# Side-chain swaps in a nanobody against a helix-turn-helix protein

The target was a helix-turn-helix DNA binding domain protein from Ruthgordonvirinae.

Target sequence: MMTIDEKQERLKRELAERRAEWNAGGRGVRLGMAQTVHAWGSGETLCGRKSRPGQQRQTLDPIQCKRCQKAAS

Starting nanobody, numbered sequentially along its chain: QVQLVESGGGMVQPGGSLRLSCAASGFKFKHYYMSWVRRAPGKGPEWVSYISSKGSHTLYADSVKGRFTISRDNAKNTLYLQMNSLKPEDTALYYCARGNPIGGSRAYWGQGTQVTVSS

In silico complex, binder last:
Amino acid sequence: MMTIDEKQERLKRELAERRAEWNAGGRGVRLGMAQTVHAWGSGETLCGRKSRPGQQRQTLDPIQCKRCQKAAS
Amino acid sequence: QVQLVESGGGMVQPGGSLRLSCAASGFKFKHYYMSWVRRAPGKGPEWVSYISSKGSHTLYADSVKGRFTISRDNAKNTLYLQMNSLKPEDTALYYCARGNPIGGSRAYWGQGTQVTVSS
Repeated sequence: MMTIDEKQERLKRELAERRAEWNAGGRGVRLGMAQTVHAWGSGETLCGRKSRPGQQRQTLDPIQCKRCQKAAS
Repeated sequence: QVQLVESGGGMVQPGGSLRLSCAASGFKFKHYYMSWVRRAPGKGPEWVSYISSKGSHTLYADSVKGRFTISRDNAKNTLYLQMNSLKPEDTALYYCARGNPIGGSRAYWGQGTQVTVSS
């Protein structure tokens, strides 16, 4: 049986793995209620869309926005 | 078969510099954005930097901004990380990773090269 400290450390590593995979994979986001997947840059999507903090839903799903695809090329 | 082979790691004193390389083969390197990720002893992976497929757009983690520079040479299928002003906290296994700007392929990782910054 894992201790509370061991469970917390495992969770930290799992979150770090997912964050690293997201960053290396494409940095895909959906903004608010929209379904189109954009690529996230620095403070905005690569195509220039901004949103409030907490409105970016990270995803490993394919980038769909063609402007983001072009900017990432 | 996709291969990413990192090199250029080693031991260096604080304040020193190293240049990491990542040789890519088995895919059309120029069509993929690439990243560097590092794993310090006993810690999970930390994303370091990103470069777009043509090299026109780069991003850096706050912990390395101003000290590290990512670059690529698409003619040589090689990714680079110039690391200056190295600190002991930069000690880690450094991997290059292939992203996919089109589609949804998962990132592919190399085996890593060790960087050790110690007095």

All structures and outcomes here were computed, and none has been checked by experiment.

## 1. Glycine 99 to phenylalanine

Gly99, in the nanobody's CDR3, only grazed the target's Ala24 and Gly25. With phenylalanine there, predicted affinity rose sharply, and this variant became the working design. The ring lay against target Gly25 and Gly26, while the binder's Tyr33 traded its Gly26 contacts for packing on Ala72. Glycines leave their backbone exposed, which probably suited a broad, flat side chain.

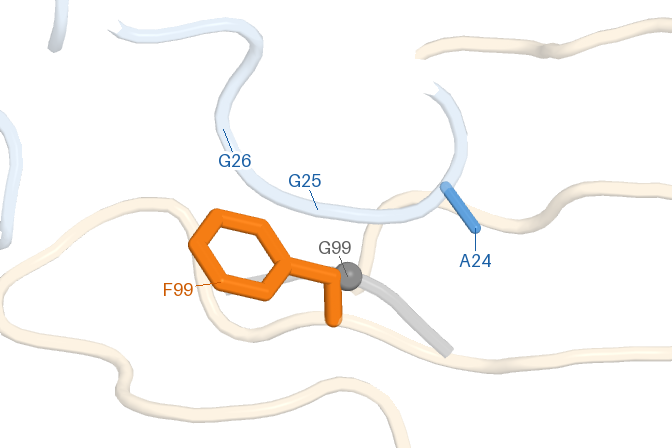
Glycine 99 to phenylalanine, with the old residue gray, the new one orange, and target Ala24, Gly25 and Gly26 blue. Dashes in these pictures mark polar contacts in a single prediction; the discussion ignores those that don't recur across predictions.

## 2. Serine 53 to alanine and glycine 104 to threonine

Ser53 in CDR2 lightly touched the target's Ala72 and Ser73, and Gly104 in CDR3 brushed its Pro62. The pair was predicted to diminish binding greatly. Ala53 made a backbone hydrogen bond with Ala72 and rested on Ser73, but Thr104 found no stable partner, and the binder's His57 left target Leu46. Either swap could have been responsible.

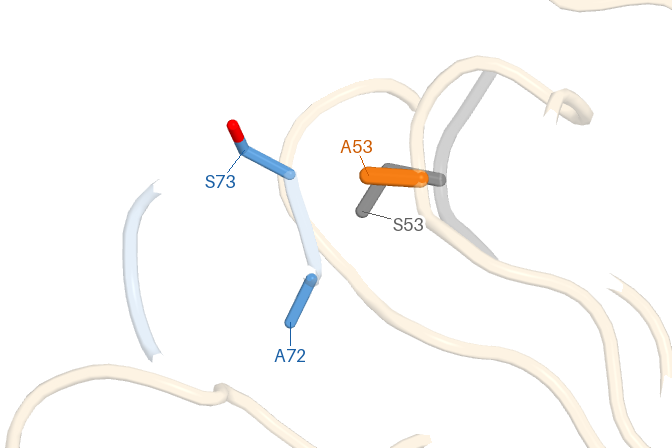
Serine 53 to alanine, beside target Ala72 and Ser73.

## 3. Tyrosine 33 to methionine and alanine 107 to asparagine

Tyr33 in CDR1 leaned on target Ala72. Ala107 in CDR3 sat against target Ala24 and hydrogen-bonded to Glu21 through its backbone. This variant badly underperformed in silico. It could not be placed reliably on the target, so there were no contacts to explain the loss.

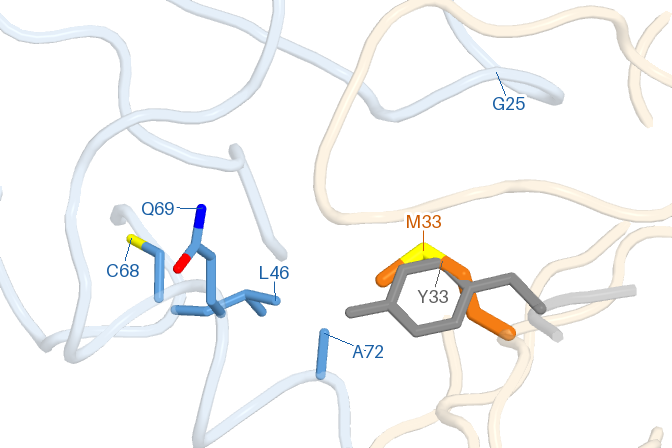
Tyrosine 33 to methionine, with target Gly25, Leu46, Gln69 and Ala72.

## 4. Histidine 57 to asparagine and phenylalanine 99 to glycine

His57 in CDR2 rested on target Leu46, and Phe99 covered target Gly25 and Gly26. Predicted affinity fell steeply. Asn57 hydrogen-bonded to the backbone of target Ala71, and the binder's Tyr33 gained contacts with the glycines, but Gly99 merely skimmed Ala24. Given the first variant, removing the ring was the likeliest cause.

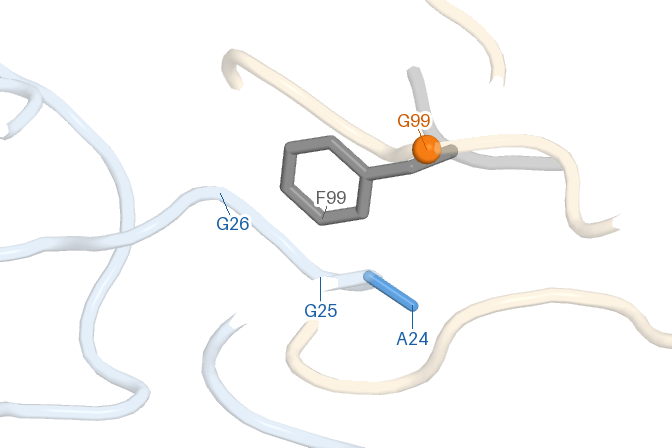
Phenylalanine 99 to glycine, near target Ala24, Gly25 and Gly26.

## 5. Serine 53 to alanine

Ser53, in loose contact with target Ala72 and Ser73, was now swapped alone. Predicted affinity decreased, though less than in variant 2, suggesting that Thr104 had added to that loss. Ala53 again bonded to the Ala72 backbone and packed against Ser73, and the binder's His57 again came off target Leu46. That lost packing may have outweighed the gains.

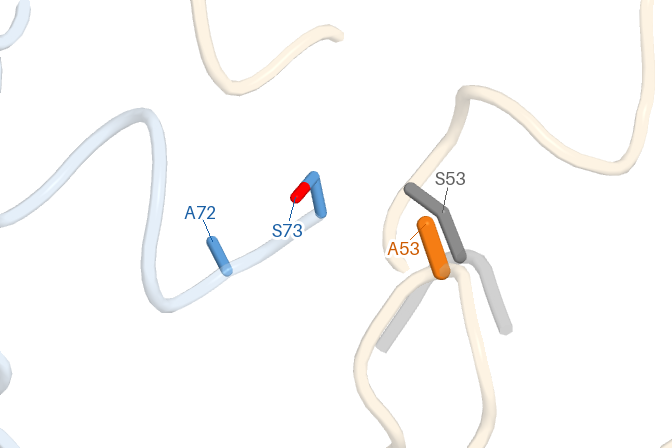
Serine 53 to alanine, at the target's terminal Ala72 and Ser73.

## 6. Tyrosine 33 to threonine

The ring of Tyr33 lay against target Ala72. Threonine was predicted to boost binding strongly, and it joined Phe99 in the working design. Thr33 kept the Ala72 contact, while the binder's Pro101 now packed there too and Ser53 hydrogen-bonded to the Ala72 backbone. Framework Gly42 also gained a backbone hydrogen bond to target Arg13. A shorter side chain probably let the neighboring loops close around the end of the target's last helix.

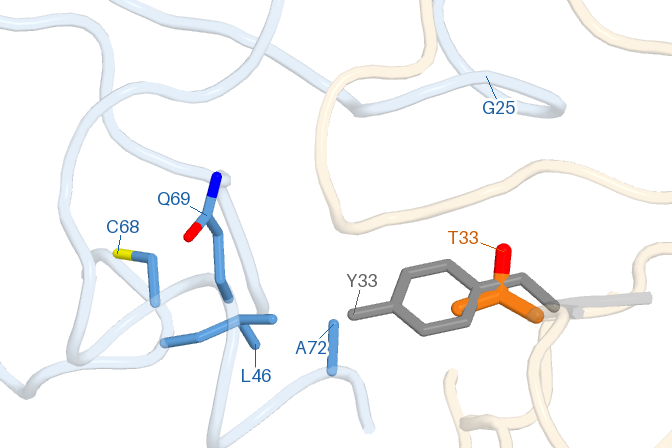
Tyrosine 33 to threonine, among target Gly25, Leu46, Gln69 and Ala72.

## 7. Phenylalanine 99 to threonine

Phe99 spanned the target's Gly25 and Gly26. Swapping it brought a large decrease in predicted affinity. Thr99 reached Ala24 and Gly25 but missed Gly26, and the binder's Ala107 and Trp109 lost their packing on target Ala24 and Ala20, respectively. Threonine was apparently too small to cover the loop as the ring had.

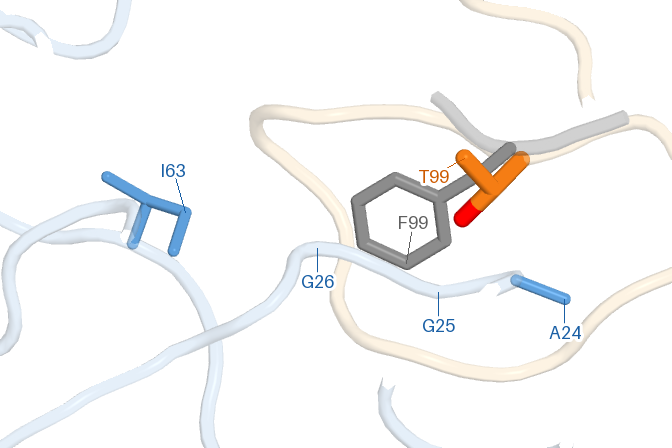
Phenylalanine 99 to threonine, with target Ala24, Gly25, Gly26 and Ile63.

## 8. Serine 35 to methionine and tyrosine 50 to phenylalanine

Ser35 in CDR1 sat against target Ala24, while Tyr50 in CDR2 made glancing contact with target Asn23, Arg27, Leu46 and Ala72. Predicted affinity fell far below that of the working design, and no dependable binding arrangement emerged. Crowding by methionine or loss of the tyrosine hydroxyl might have been to blame, but the pair could not be separated.

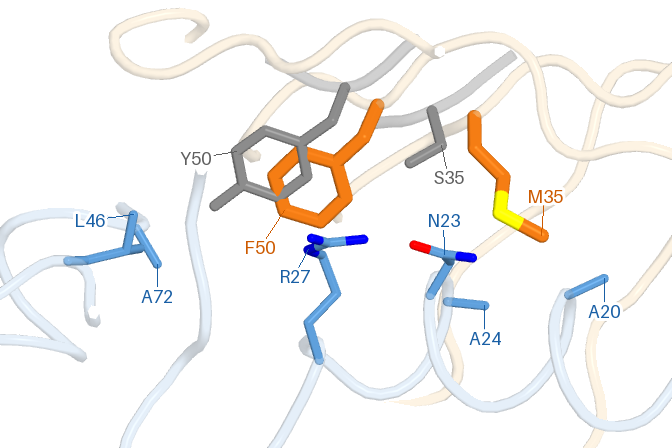
Serine 35 to methionine and tyrosine 50 to phenylalanine, near target Asn23, Ala24, Arg27 and Leu46.

## 9. Serine 53 to alanine and histidine 57 to valine

By now Ser53 hydrogen-bonded to target Ala72 through both backbone and side chain and packed against Ser73, while His57 only brushed target Leu46. The variant outperformed the working design in silico, and both swaps were carried forward.

Ala53 kept the backbone bond and the packing, Val57 lightly touched target Leu46 and Ala71, and the binder's Gly42 lost its bond to Arg13. Valine may have suited those nonpolar neighbors better than histidine. Ala53 alone had been unfavorable, but that was with Tyr33 present, so the credit could not be firmly assigned.

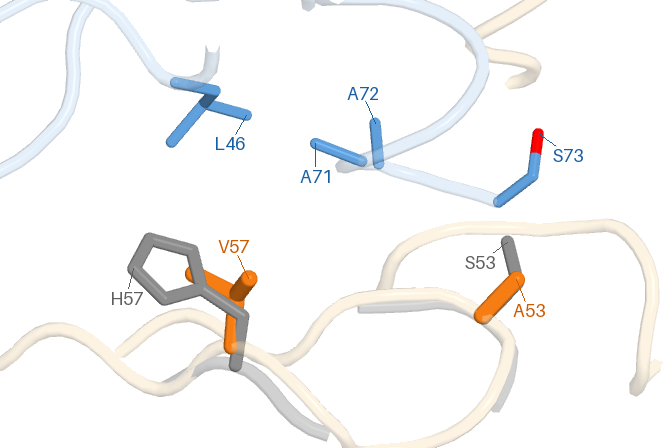
Serine 53 to alanine and histidine 57 to valine, with target Leu46, Ala71, Ala72 and Ser73.

## 10. Serine 35 to tyrosine

The small Ser35 was tucked against target Ala24. Tyrosine was predicted to diminish binding severely, and the modelled complex became uncertain. There was probably no room for a ring where the target helix came so close to the nanobody.

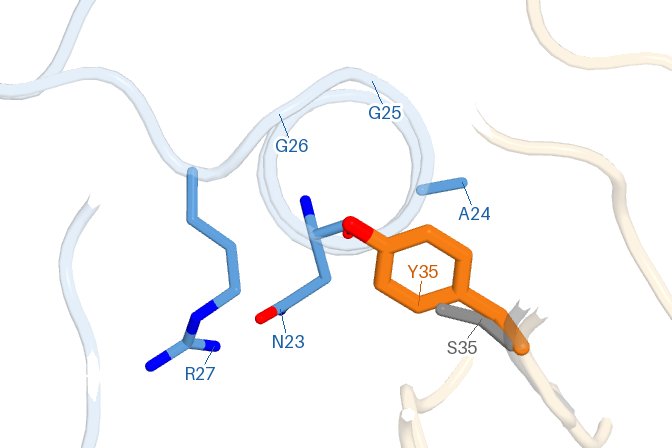
Serine 35 to tyrosine, beside the target stretch from Asn23 to Arg27.

## 11. Tyrosine 50 to methionine and alanine 97 to aspartate

Tyr50 now lay against target Arg27, and Ala97, at the base of CDR3, just reached target Ala24. Predicted affinity decreased greatly, leaving no trustworthy placement to inspect. Losing the ring and burying a charge near Ala24 were both plausible costs.

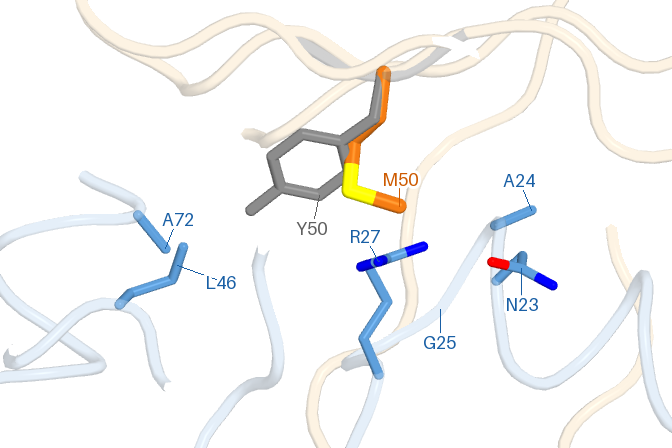
Tyrosine 50 to methionine, overlaid on the working design's pose, with target Asn23, Arg27, Leu46 and Ala72.

## 12. Serine 35 to tryptophan

Ser35 still contacted target Ala24. The tryptophan variant underperformed by a wide margin in silico and had no well-defined position on the target. Together with the methionine and tyrosine variants, this pointed to a tight size limit.

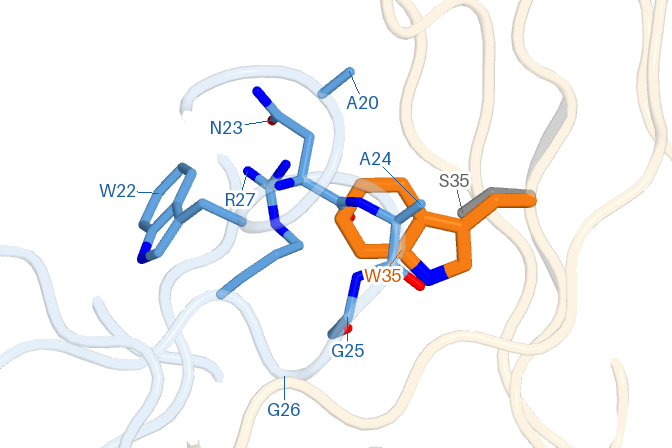
Serine 35 to tryptophan, superimposed on the working design's pose, near target Ala20, Asn23, Ala24 and Arg27.

## 13. Lysine 54 to proline and glycine 103 to valine

Lys54 in CDR2 packed against target Ser73 and shared a backbone hydrogen bond with it. Gly103 in CDR3 skimmed target Pro62 and Gln69. A steep fall in predicted affinity followed. Pro54 kept the packing but lost the bond, as might be expected of a residue with no backbone NH. Val103 made no lasting contact, and the binder's Ala107 left target Ala24. Either swap might also have strained its loop.

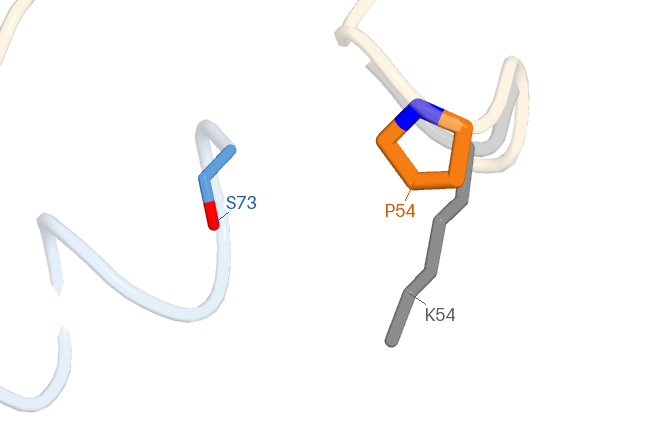
Lysine 54 to proline, next to target Ser73.

## 14. Leucine 59 to threonine

Leu59 in CDR2 bridged the target's Arg27, Gly41 and Ser42. With threonine, predicted affinity fell sharply. Thr59 still met Gly41 and Ser42 but no longer Arg27, suggesting that leucine's longer nonpolar side chain was needed to span both target loops.

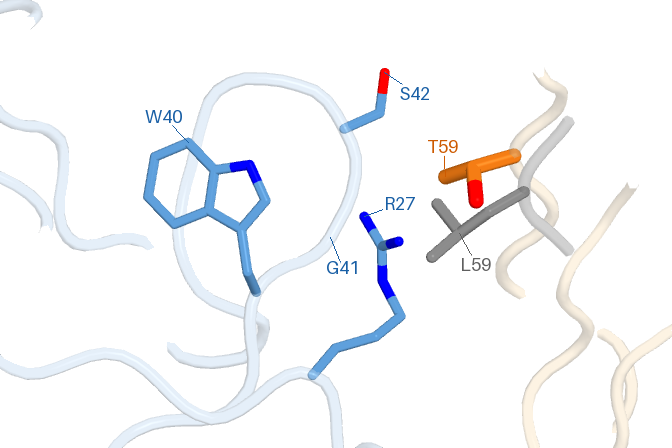
Leucine 59 to threonine, with target Arg27, Trp40, Gly41 and Ser42.

## 15. Tyrosine 50 to aspartate

Tyr50 rested on target Arg27. Aspartate was predicted to diminish binding greatly, despite offering an opposite charge, and the complex could not be modelled with confidence. A short carboxylate probably could not replace the ring's packing and was costly to shield from water.

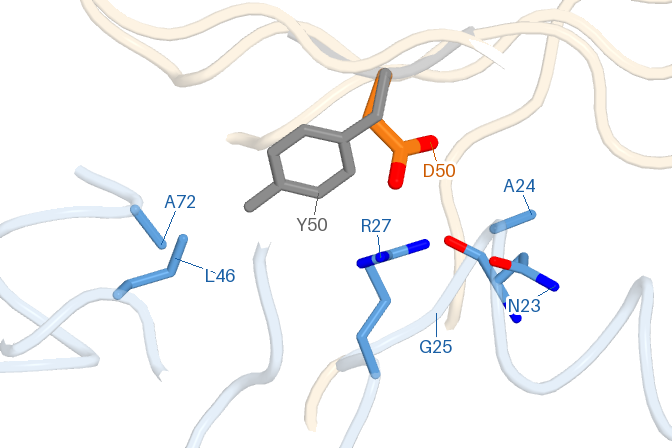
Tyrosine 50 to aspartate, laid onto the working design's pose, with target Asn23, Arg27, Leu46 and Ala72.

## 16. Phenylalanine 99 to lysine and isoleucine 102 to asparagine

In CDR3, Phe99 covered target Gly25 and Gly26, and Ile102 leaned on target Gln69. This variant heavily underperformed in silico. Lys99 kept only Gly25, and Asn102 had no steady partner. The binder's Pro101 left target Ala72, although Arg106 gained packing on target Glu21. Both swaps removed nonpolar surface, so both may have contributed.

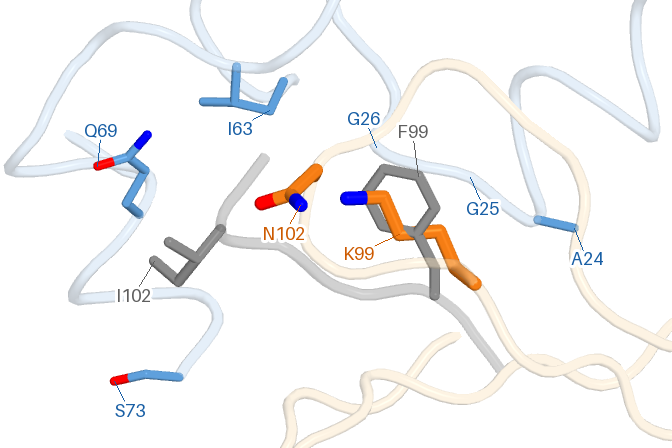
Phenylalanine 99 to lysine and isoleucine 102 to asparagine, with target Gly25, Gly26, Ile63 and Gln69.

## 17. Leucine 59 to arginine

Leu59 lay between target Arg27 and the loop carrying Gly41 and Ser42. Predicted affinity decreased steeply with arginine, and no reliable complex was obtained. A bulky positive side chain may have been repelled by Arg27.

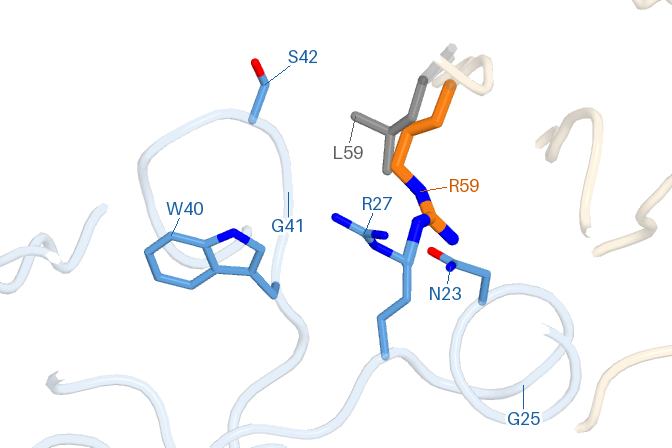
Leucine 59 to arginine, near target Arg27, Trp40, Gly41 and Ser42.

## The best design and what the target favors

Variant 9 was the best overall, carrying Thr33, Ala53, Val57 and Phe99. Its predicted affinity was far above that of the start, and its interface was modelled with confidence.

Final sequence: QVQLVESGGGMVQPGGSLRLSCAASGFKFKHYTMSWVRRAPGKGPEWVSYISAKGSVTLYADSVKGRFTISRDNAKNTLYLQMNSLKPEDTALYYCARFNPIGGSRAYWGQGTQVTVSS

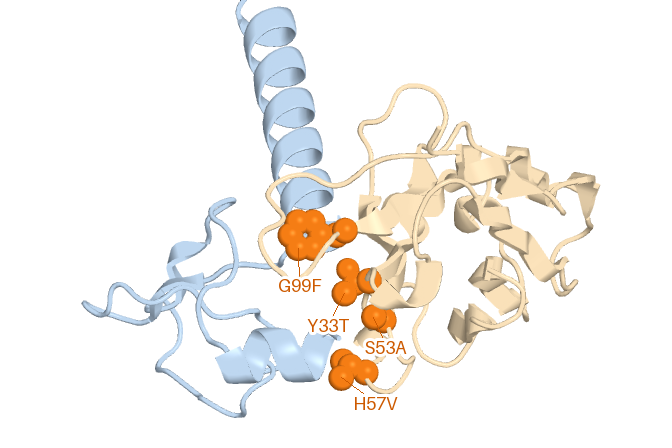
The final complex, with the target pale blue, the nanobody pale orange, and side chains that differ from the start as orange spheres.

The predictions favored an aromatic ring at binder position 99, over target Gly25 and Gly26, and a compact threonine at 33, against Ala72. They also favored a small residue at 35 facing Ala24, tyrosine at 50 on Arg27, and leucine at 59 reaching from Arg27 to Gly41 and Ser42. Alanine at 53 and valine at 57 helped as a pair.

Around these, the backbones of binder residues 53 and 54 hydrogen-bonded to the target's C terminus, and Pro101 and Ile102 packed on its last helix. The binder's Arg39, Pro45, Trp47, Ala107 and Trp109 lined the target helix from Ala16 to Ala24, with Arg39 forming a salt bridge to Glu17.

The predictions argued against bulk at 35, aspartate at 50, threonine or arginine at 59, and giving up the ring at 99. Proline at 54 and replacements for the binder's Ala97, Ile102, Gly103, Gly104 and Ala107 also appeared in disfavored variants, but only alongside another swap.